User: How does a minibinder cover a site that mixes exposed strand edges, oily patches and charged side chains? The target is an IS801/IS1294 transposase domain-containing protein from Clostridium tertium.

Target sequence: MKWILNRDSELLPVHYFHIVFTVPDLFKEITKYNKRVIYNILFKAVSETVKETSLNTKNLGAITGFFSILHTWTQKLKLHPHIHCVVPGGGFSSDKLKWIKSPKNYFINVKILSTVFKGKYLNYIEKAFSA

Starting binder: FHVSKPPMTAKQLLEFFEKILDEVKKNKKLYDRLKKHIEKFMKNPYRFGGDDEFDDDEDEDDD

Predicted structure:
């Protein structure tokens, strides 16, 4: 708790979003035997999902920053890795001249995030494993 | 496929960071790496979006 008390002033005066990305159980076997490849695909799919949906002018319309971690170390179900993504509630216009604030209750529609993530993940899986 | 998206206050975010640091506190190497990763994000969250990723799979430990 000491670490928290010293850090409040370092955060931006915006809302943050905690976004968790997971994949279905059916991928557990391929993950078990291909951890490095699958984890790289997961990170890449999440990164591109967040960046592309944020940039879309129908959503945020901004270049966003984000923090992502692969969370496998404490869960009972290690075969279902989770990407935890933290995104500030705003970003910069593509020309970087303007701050664009996200809606308070929605970073981006969850269905949009899920659909884009699924497509990217499946495409990378297909490319890596079946050609 | 599942995506969840709770909004967080600054305080809740710091609590999340403390929670994940506490979860790995027994592994000093991982703890120090995660702490640095969090600190980099807090100082400039826009420098390297997903390209500056934290991966706990350096050493395949079964926790």
């Amino acid at each position: 708790m000491k670490w928290i008390l010293n850090r409040d002033s370092e955060l931006l005066p915006v809302h943050y979003f905690h976004i968790v990305f997971t994949v279905p159980d059916l991928f557990k076997e391929i993950t078990k035997y291909n951890k490095r490849v699958i984890y790289n695909i997961l990170f890449k799919a999440v990164s591109e999902t967040v960046k592309e949906t944020s940039l879309n002018t129908k959503n945020l319309g901004a270049i966003t920053g984000f923090f992502s971690i692969l969370h496998t170390w404490t869960q009972k179900l290690k075969l279902h890795p989770h990407i935890h993504c933290v995104v500030p509630g705003g970003g910069f216009s593509s020309d970087k001249l303007k701050w664009i604030k996200s809606p308070k209750n929605y970073f981006i529609n969850v269905k949009i995030l899920s659909t884009v993530f699924k497509g990217k993940y499946l495409n990378y899986i297909e490319k890596a494993f079946s050609a | 496929f599942h995506v969840s998206k709770p909004p967080m206050t600054a305080k809740q975010l710091l609590e999340f960071f403390e929670k994940i640091l506490d979860e790995v506190k027994k592994n000093k190497k991982l703890y120090d790496r995660l702490k640095k990763h969090i600190e980099k994000f807090m100082k400039n969250p826009y420098r390297f979006g997903g390209d500056d990723e934290f991966d706990d799979d350096e050493d395949e430990d079964d926790d």

Expert: Strand edges offer backbone hydrogen bonds, while oily patches suit nonpolar side chains. The starting binder lays a strand along target residues 16–22, another near 68–70, and packs two helices nearby. All structures and binding effects here are computed, and none has been tested experimentally.

User: Binder Val24 packs on target Trp73, and Met42 on target Trp3 and Leu11. What does Val24→Ile + Met42→Ser do?

Expert: It is predicted to destabilize the complex, and no reliable pose emerges. Serine may be too small and polar for that patch, though either replacement could be responsible.

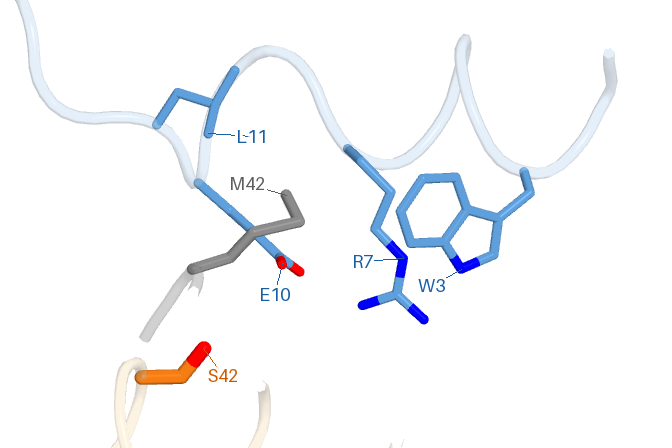
Met42→Ser overlaid on the earlier pose near target Trp3 and Leu11, with the old side chain gray, the new orange and target residues blue. Dashes in these pictures mark polar contacts in a single prediction; only those that persist from model to model count as bonds in the text.

User: And Glu15→Ser, where the glutamate only grazes target Ile4?

Expert: By the score, it ties with the starting design. Serine finds no lasting partner, suggesting a peripheral position.

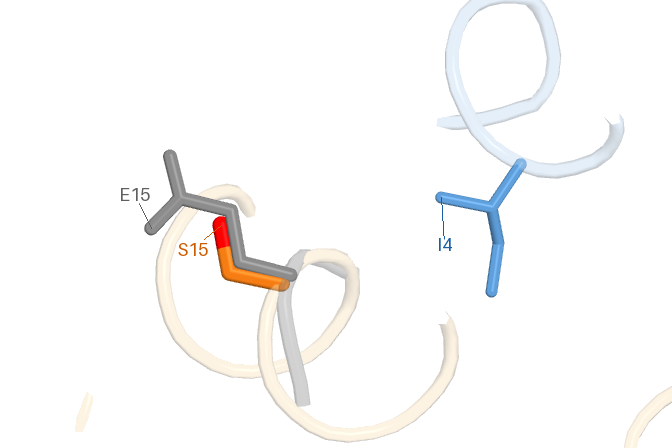
Glu15→Ser near target Ile4.

User: Binder Leu13 rests on target Leu11, Tyr16 and Val86. What about Leu13→His?

Expert: This mutant is inferior by the score, with an uncertain pose. A polar ring probably suits that greasy surface poorly.

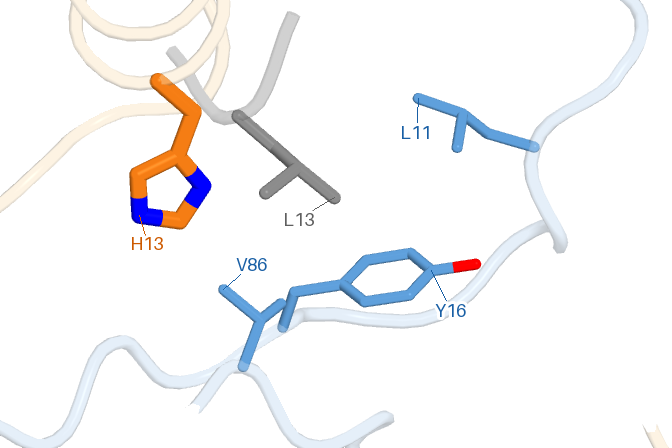
Leu13→His overlaid on the earlier pose near target Leu11, Tyr16 and Val86.

User: Consider Val3→Ile + Lys5→Ile + Ala10→Pro. Val3 touches target Phe21, Val110, Leu113 and Ser114; Lys5, target Phe107 and Val110; Ala10, target Leu11.

Expert: The combination is predicted to stabilize the complex and becomes the running best. Ile3 additionally reaches target Phe117, Ile5 adds target Phe17, Ile19 and Leu113, and Pro10 shifts to target Pro13 and Val14. Fuller nonpolar packing plausibly helps, although the replacements cannot be credited separately.

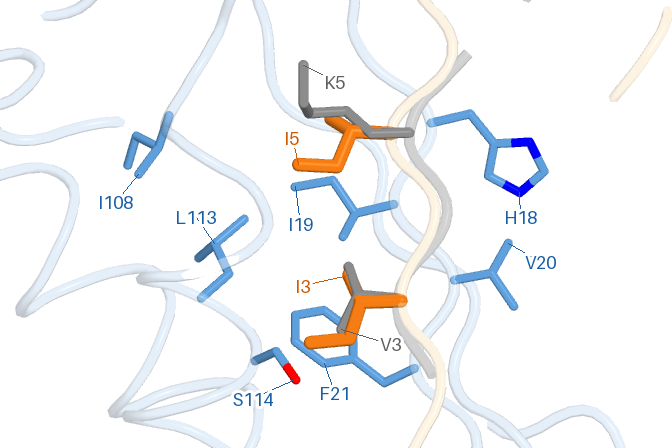
Lys5→Ile and Val3→Ile near target Ile19, Phe21 and Leu113.

User: What of Phe16→Asp + Tyr46→Phe? Phe16 lies on target His18, His84 and Val86, and Tyr46 on a patch including target Pro88, Phe92 and Trp99.

Expert: The pair is inferior to the running best by the score and cannot be placed confidently. Burying aspartate's charge seems costlier than losing tyrosine's hydroxyl, but neither is tested alone.

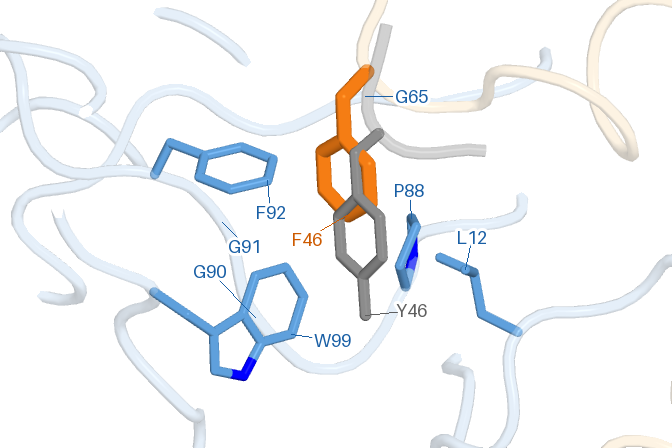
Tyr46→Phe near target Pro88, Phe92 and Trp99.

User: How does Phe17→Tyr + Tyr31→Met + Asp57→Gln fare? Phe17 contacts target Phe67, Tyr31 contacts target Met1, and Asp57 has no stable partner.

Expert: It is predicted to destabilize the complex greatly, leaving no dependable pose. One possibility is that the added hydroxyl at position 17 disturbs nonpolar packing.

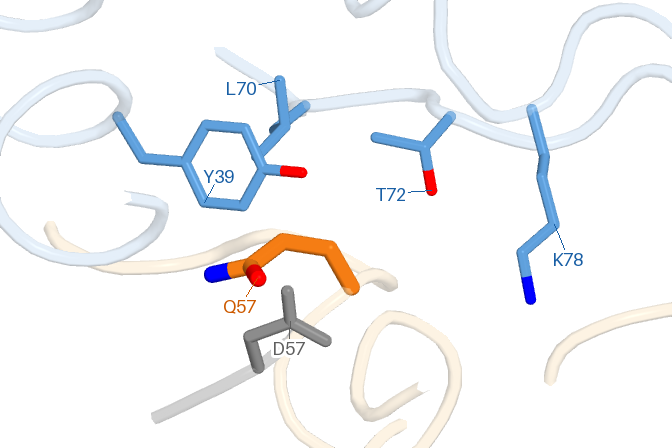
Asp57→Gln near target Tyr39, Leu70 and Thr72.

User: Binder Pro7 sits on target Phe17, and Ile38 on target Trp3 and Phe67. What follows from Pro7→Thr + Ile38→Asp?

Expert: The mutant is far inferior by the score, and its placement is unresolved. A carboxylate between aromatic rings is probably unfavorable, and losing proline's rigidity may also matter.

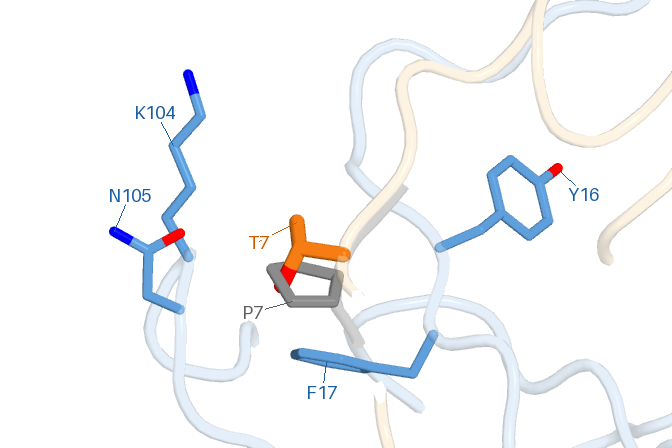
Pro7→Thr near target Phe17 and Asn105.

User: And Glu23→Lys + Gly49→Arg? Glu23 hydrogen-bonds to target His71 and Trp73, while Gly49 brushes target Phe66.

Expert: Superior by the score, this becomes the running best. Lys23 hardly reaches His71, but Arg49 packs on target Phe66 and Lys51 and hydrogen-bonds to the target's Thr64 backbone. Binder Gly50 also gains backbone bonds to target Phe66 and Ser68. These gains may outweigh repulsion between Arg49 and Lys51.

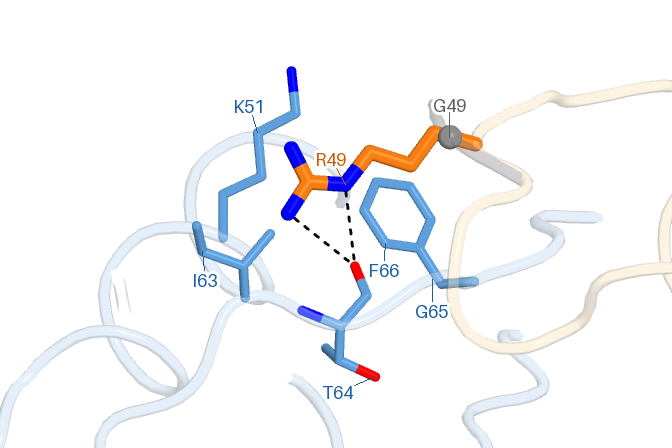
Gly49→Arg near target Lys51, Thr64 and Phe66.

User: What about Glu15→Met + Glu18→Ala + Glu39→Lys? Glu15 skims target Ile4, Glu18 packs on it, and Glu39 bonds with target Trp3 and Arg7.

Expert: Predicted stability is essentially unchanged, so the running best stays. Met15 and Ala18 make little contact, and Lys39 leans on Trp3. The lost salt bridge to Arg7 appears dispensable here.

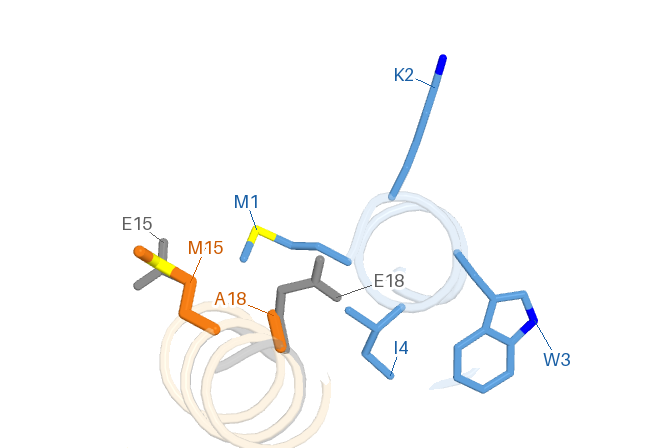
Glu18→Ala and Glu15→Met near target Trp3 and Ile4.

User: Binder Asp52 touches target Phe67 and pairs its backbone with target Ser68 and Leu70. Does Asp52→Phe matter?

Expert: It is comparable by the score and is not kept. Phe52 preserves the pairing and adds target Ile69, perhaps offset by binder Ile38 losing target Phe67.

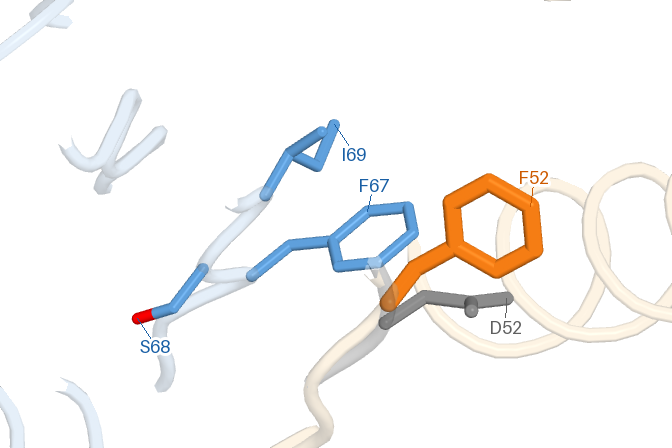
Asp52→Phe near target Phe67, Ser68 and Ile69.

User: And Asp59→Glu, where the aspartate scarcely meets target Lys35?

Expert: The prediction hardly moves, nor does the running best. Glu59 only grazes target Thr74, consistent with a loose tail.

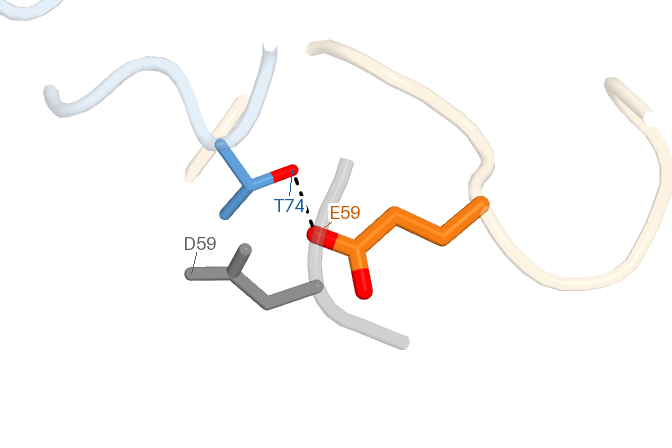
Asp59→Glu near target Thr74, with the old binder overlaid on the new pose.

User: Take Ile3→Met + Leu13→Asp. Ile3 nestles against target Phe21, Leu113 and Phe117, and Leu13 against target Tyr16 and Val86.

Expert: Severe destabilization of the complex is predicted, with no trustworthy pose. As with histidine, polarity at position 13 is a likely cause, though Met3 may contribute.

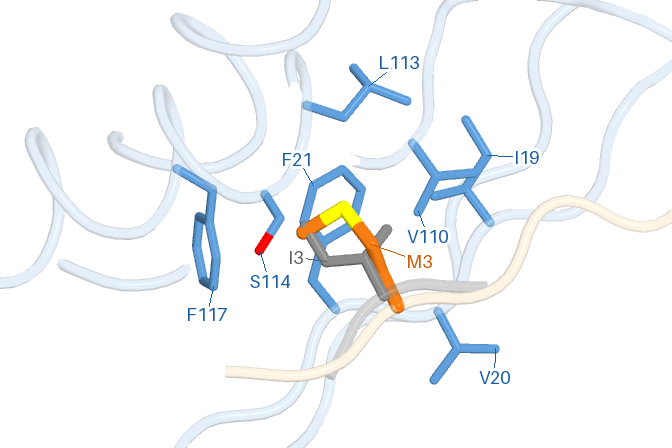
Ile3→Met near target Phe21, Leu113 and Phe117.

User: What does His2→Trp + Tyr31→Phe do? His2 pairs its backbone with target Thr22, and Tyr31 lightly touches target Trp3.

Expert: The score is level, and neither replacement carries forward. Trp2 keeps the pairing and packs on Thr22, while Phe31 has no persistent contact. Both side chains seem marginal.

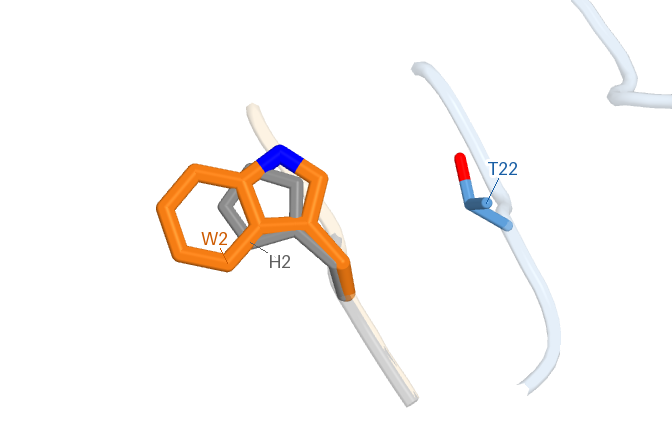
His2→Trp beside target Thr22.

User: Binder Asp51 lies against target Phe43 and Ser68. What about Asp51→Arg?

Expert: This replacement is predicted to stabilize the complex, giving a new running best. Arg51 still packs on Phe43 and hydrogen-bonds to target Asn40, probably because it is longer and can donate hydrogen bonds.

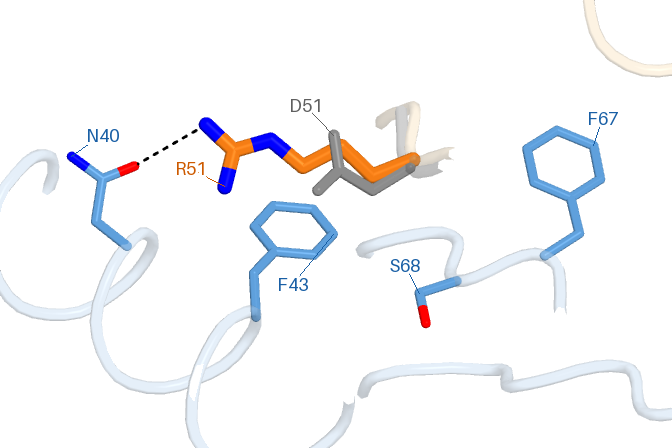
Asp51→Arg near target Asn40 and Phe43.

User: And Pro7→Leu + Asp52→Lys? Pro7 contacts target Phe17, and Asp52 contacts target Phe67 while pairing with the target strand.

Expert: By the score, the mutant is far inferior. Leu7 touches target His15 and Phe17, and Lys52 keeps the pairing but loses Phe67. These contacts hardly explain so large a drop. Both mutants lacking Pro7 fare badly, hinting that its rigidity matters.

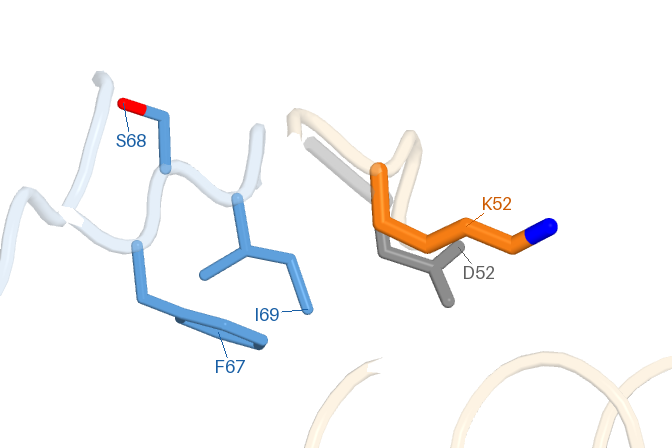
Asp52→Lys near target Phe67, Ser68 and Ile69.

User: Consider Phe1→Arg + Pro6→Ile + Glu58→Phe. Phe1 packs on target Pro24, Phe117, Tyr121 and their neighbors, Pro6 packs and pairs with target His18, and Glu58 grazes target Gln75.

Expert: It is superior by the score and takes over as the running best. Arg1 makes only glancing contacts, Ile6 keeps the backbone bond to His18, and Phe58 has no regular partner. The contacts do not explain the gain, though isoleucine generally suits strands better than proline does.

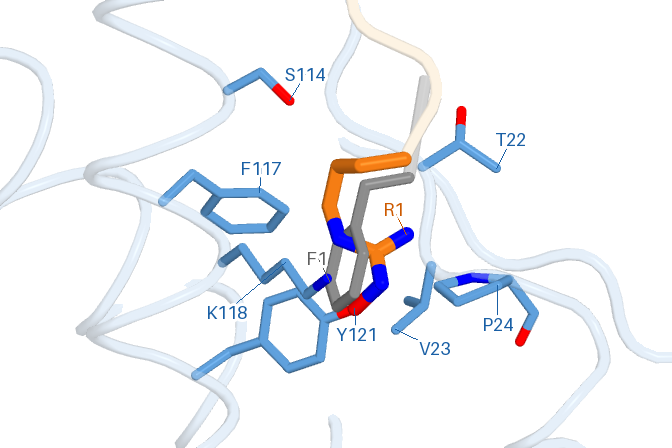
Phe1→Arg near target Pro24, Phe117 and Tyr121.

User: What of Leu14→Lys + Phe54→Met? Leu14 touches target Ile4. Phe54 packs on target Ile69 and His71 and pairs with target Leu70 and Thr72.

Expert: No appreciable change is predicted, and the running best stands. Lys14 leaves Ile4, while Met54 loses the Thr72 bond but retains the packing, suggesting that another large nonpolar residue can serve.

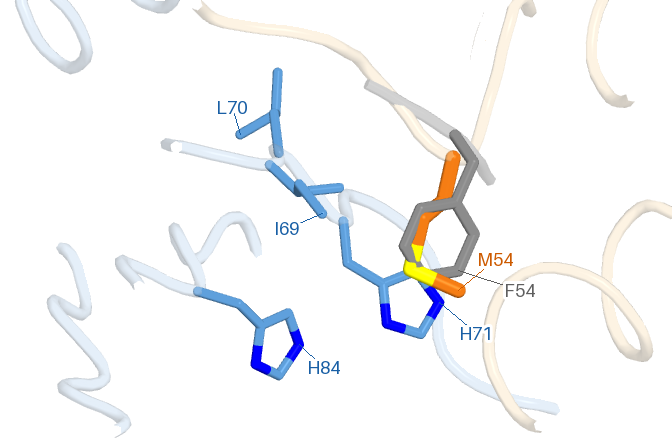
Phe54→Met near target Ile69, Leu70 and His71.

User: How about Ser4→Asp + Phe54→Gln + Asp56→Val? Ser4 pairs with target Val20, Phe54 covers target Ile69 and His71, and Asp56 hydrogen-bonds to target His71, Thr72 and Trp73.

Expert: Together they are predicted to destabilize the complex sharply. Asp4 stays paired, but Gln54 makes little contact, and Val56 takes over Ile69 and the backbone bond to target Leu70. The binder's second strand appears to slip, perhaps because it loses both a nonpolar anchor and polar bonds.

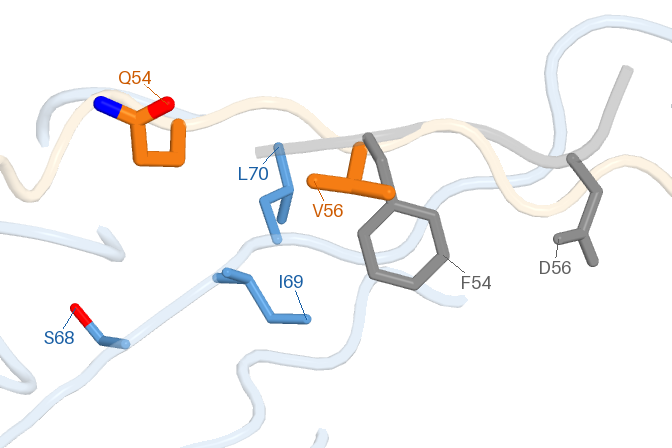
Phe54→Gln and Asp56→Val near target Ile69 and Leu70, with the old binder overlaid on the new pose.

User: And His2→Lys, given that histidine's backbone bond to target Thr22?

Expert: It is roughly equal by the score and is not retained. Lys2 loses the bond and just brushes target Val20, so this end of the strand seems forgiving.

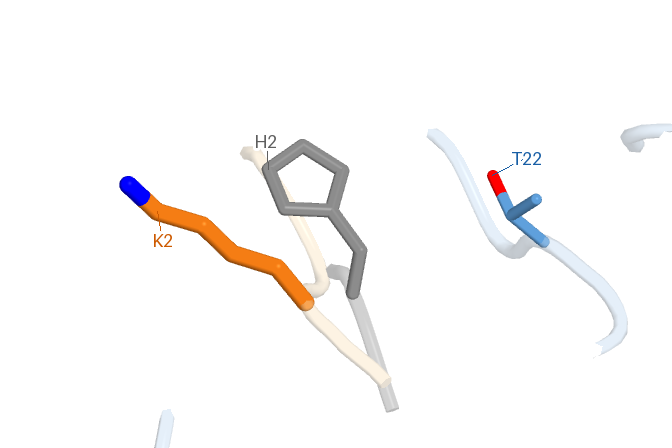
His2→Lys near target Thr22.

User: Which design is best overall, and what does this target want?

Expert: The best carries Phe1→Arg + Val3→Ile + Lys5→Ile + Pro6→Ile + Ala10→Pro + Glu23→Lys + Gly49→Arg + Asp51→Arg + Glu58→Phe. It is far superior to the start by the score, with a confidently predicted interface.

Final binder: RHISIIPMTPKQLLEFFEKILDKVKKNKKLYDRLKKHIEKFMKNPYRFRGRDEFDDDFDEDDD

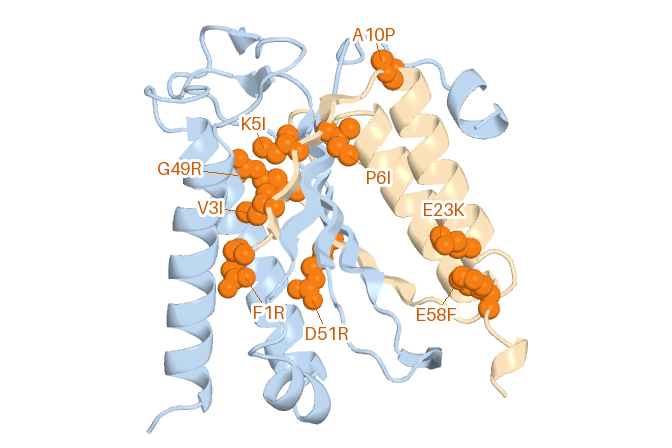
The whole final complex, with the target pale blue, the binder pale orange and side chains that differ from the start as orange spheres.

The predictions favor backbone pairing along target residues 16–22 and 65–72, supported by nonpolar side chains. Binder Ile3 and Ile5 cover the patch around target Leu113. Binder Leu13, Phe16, Phe17, Ile38 and Phe41 share the surface formed by target Trp3, Tyr16, Phe67 and Val86, while binder Tyr46 meets target Phe92 and Trp99. Position 54 suits phenylalanine or methionine against target Ile69.

Among polar contacts, the predictions favor binder Arg51 reaching target Asn40 and, less certainly, Arg49 reaching the target's Thr64 backbone and Asp56 bonding to target His71 and Trp73. Binder positions 2, 15 and 59 look tolerant. Avoid polar residues at 13 and, on the evidence of combined replacements only, aspartate at 16 or 38, glutamine at 54 and the loss of Pro7.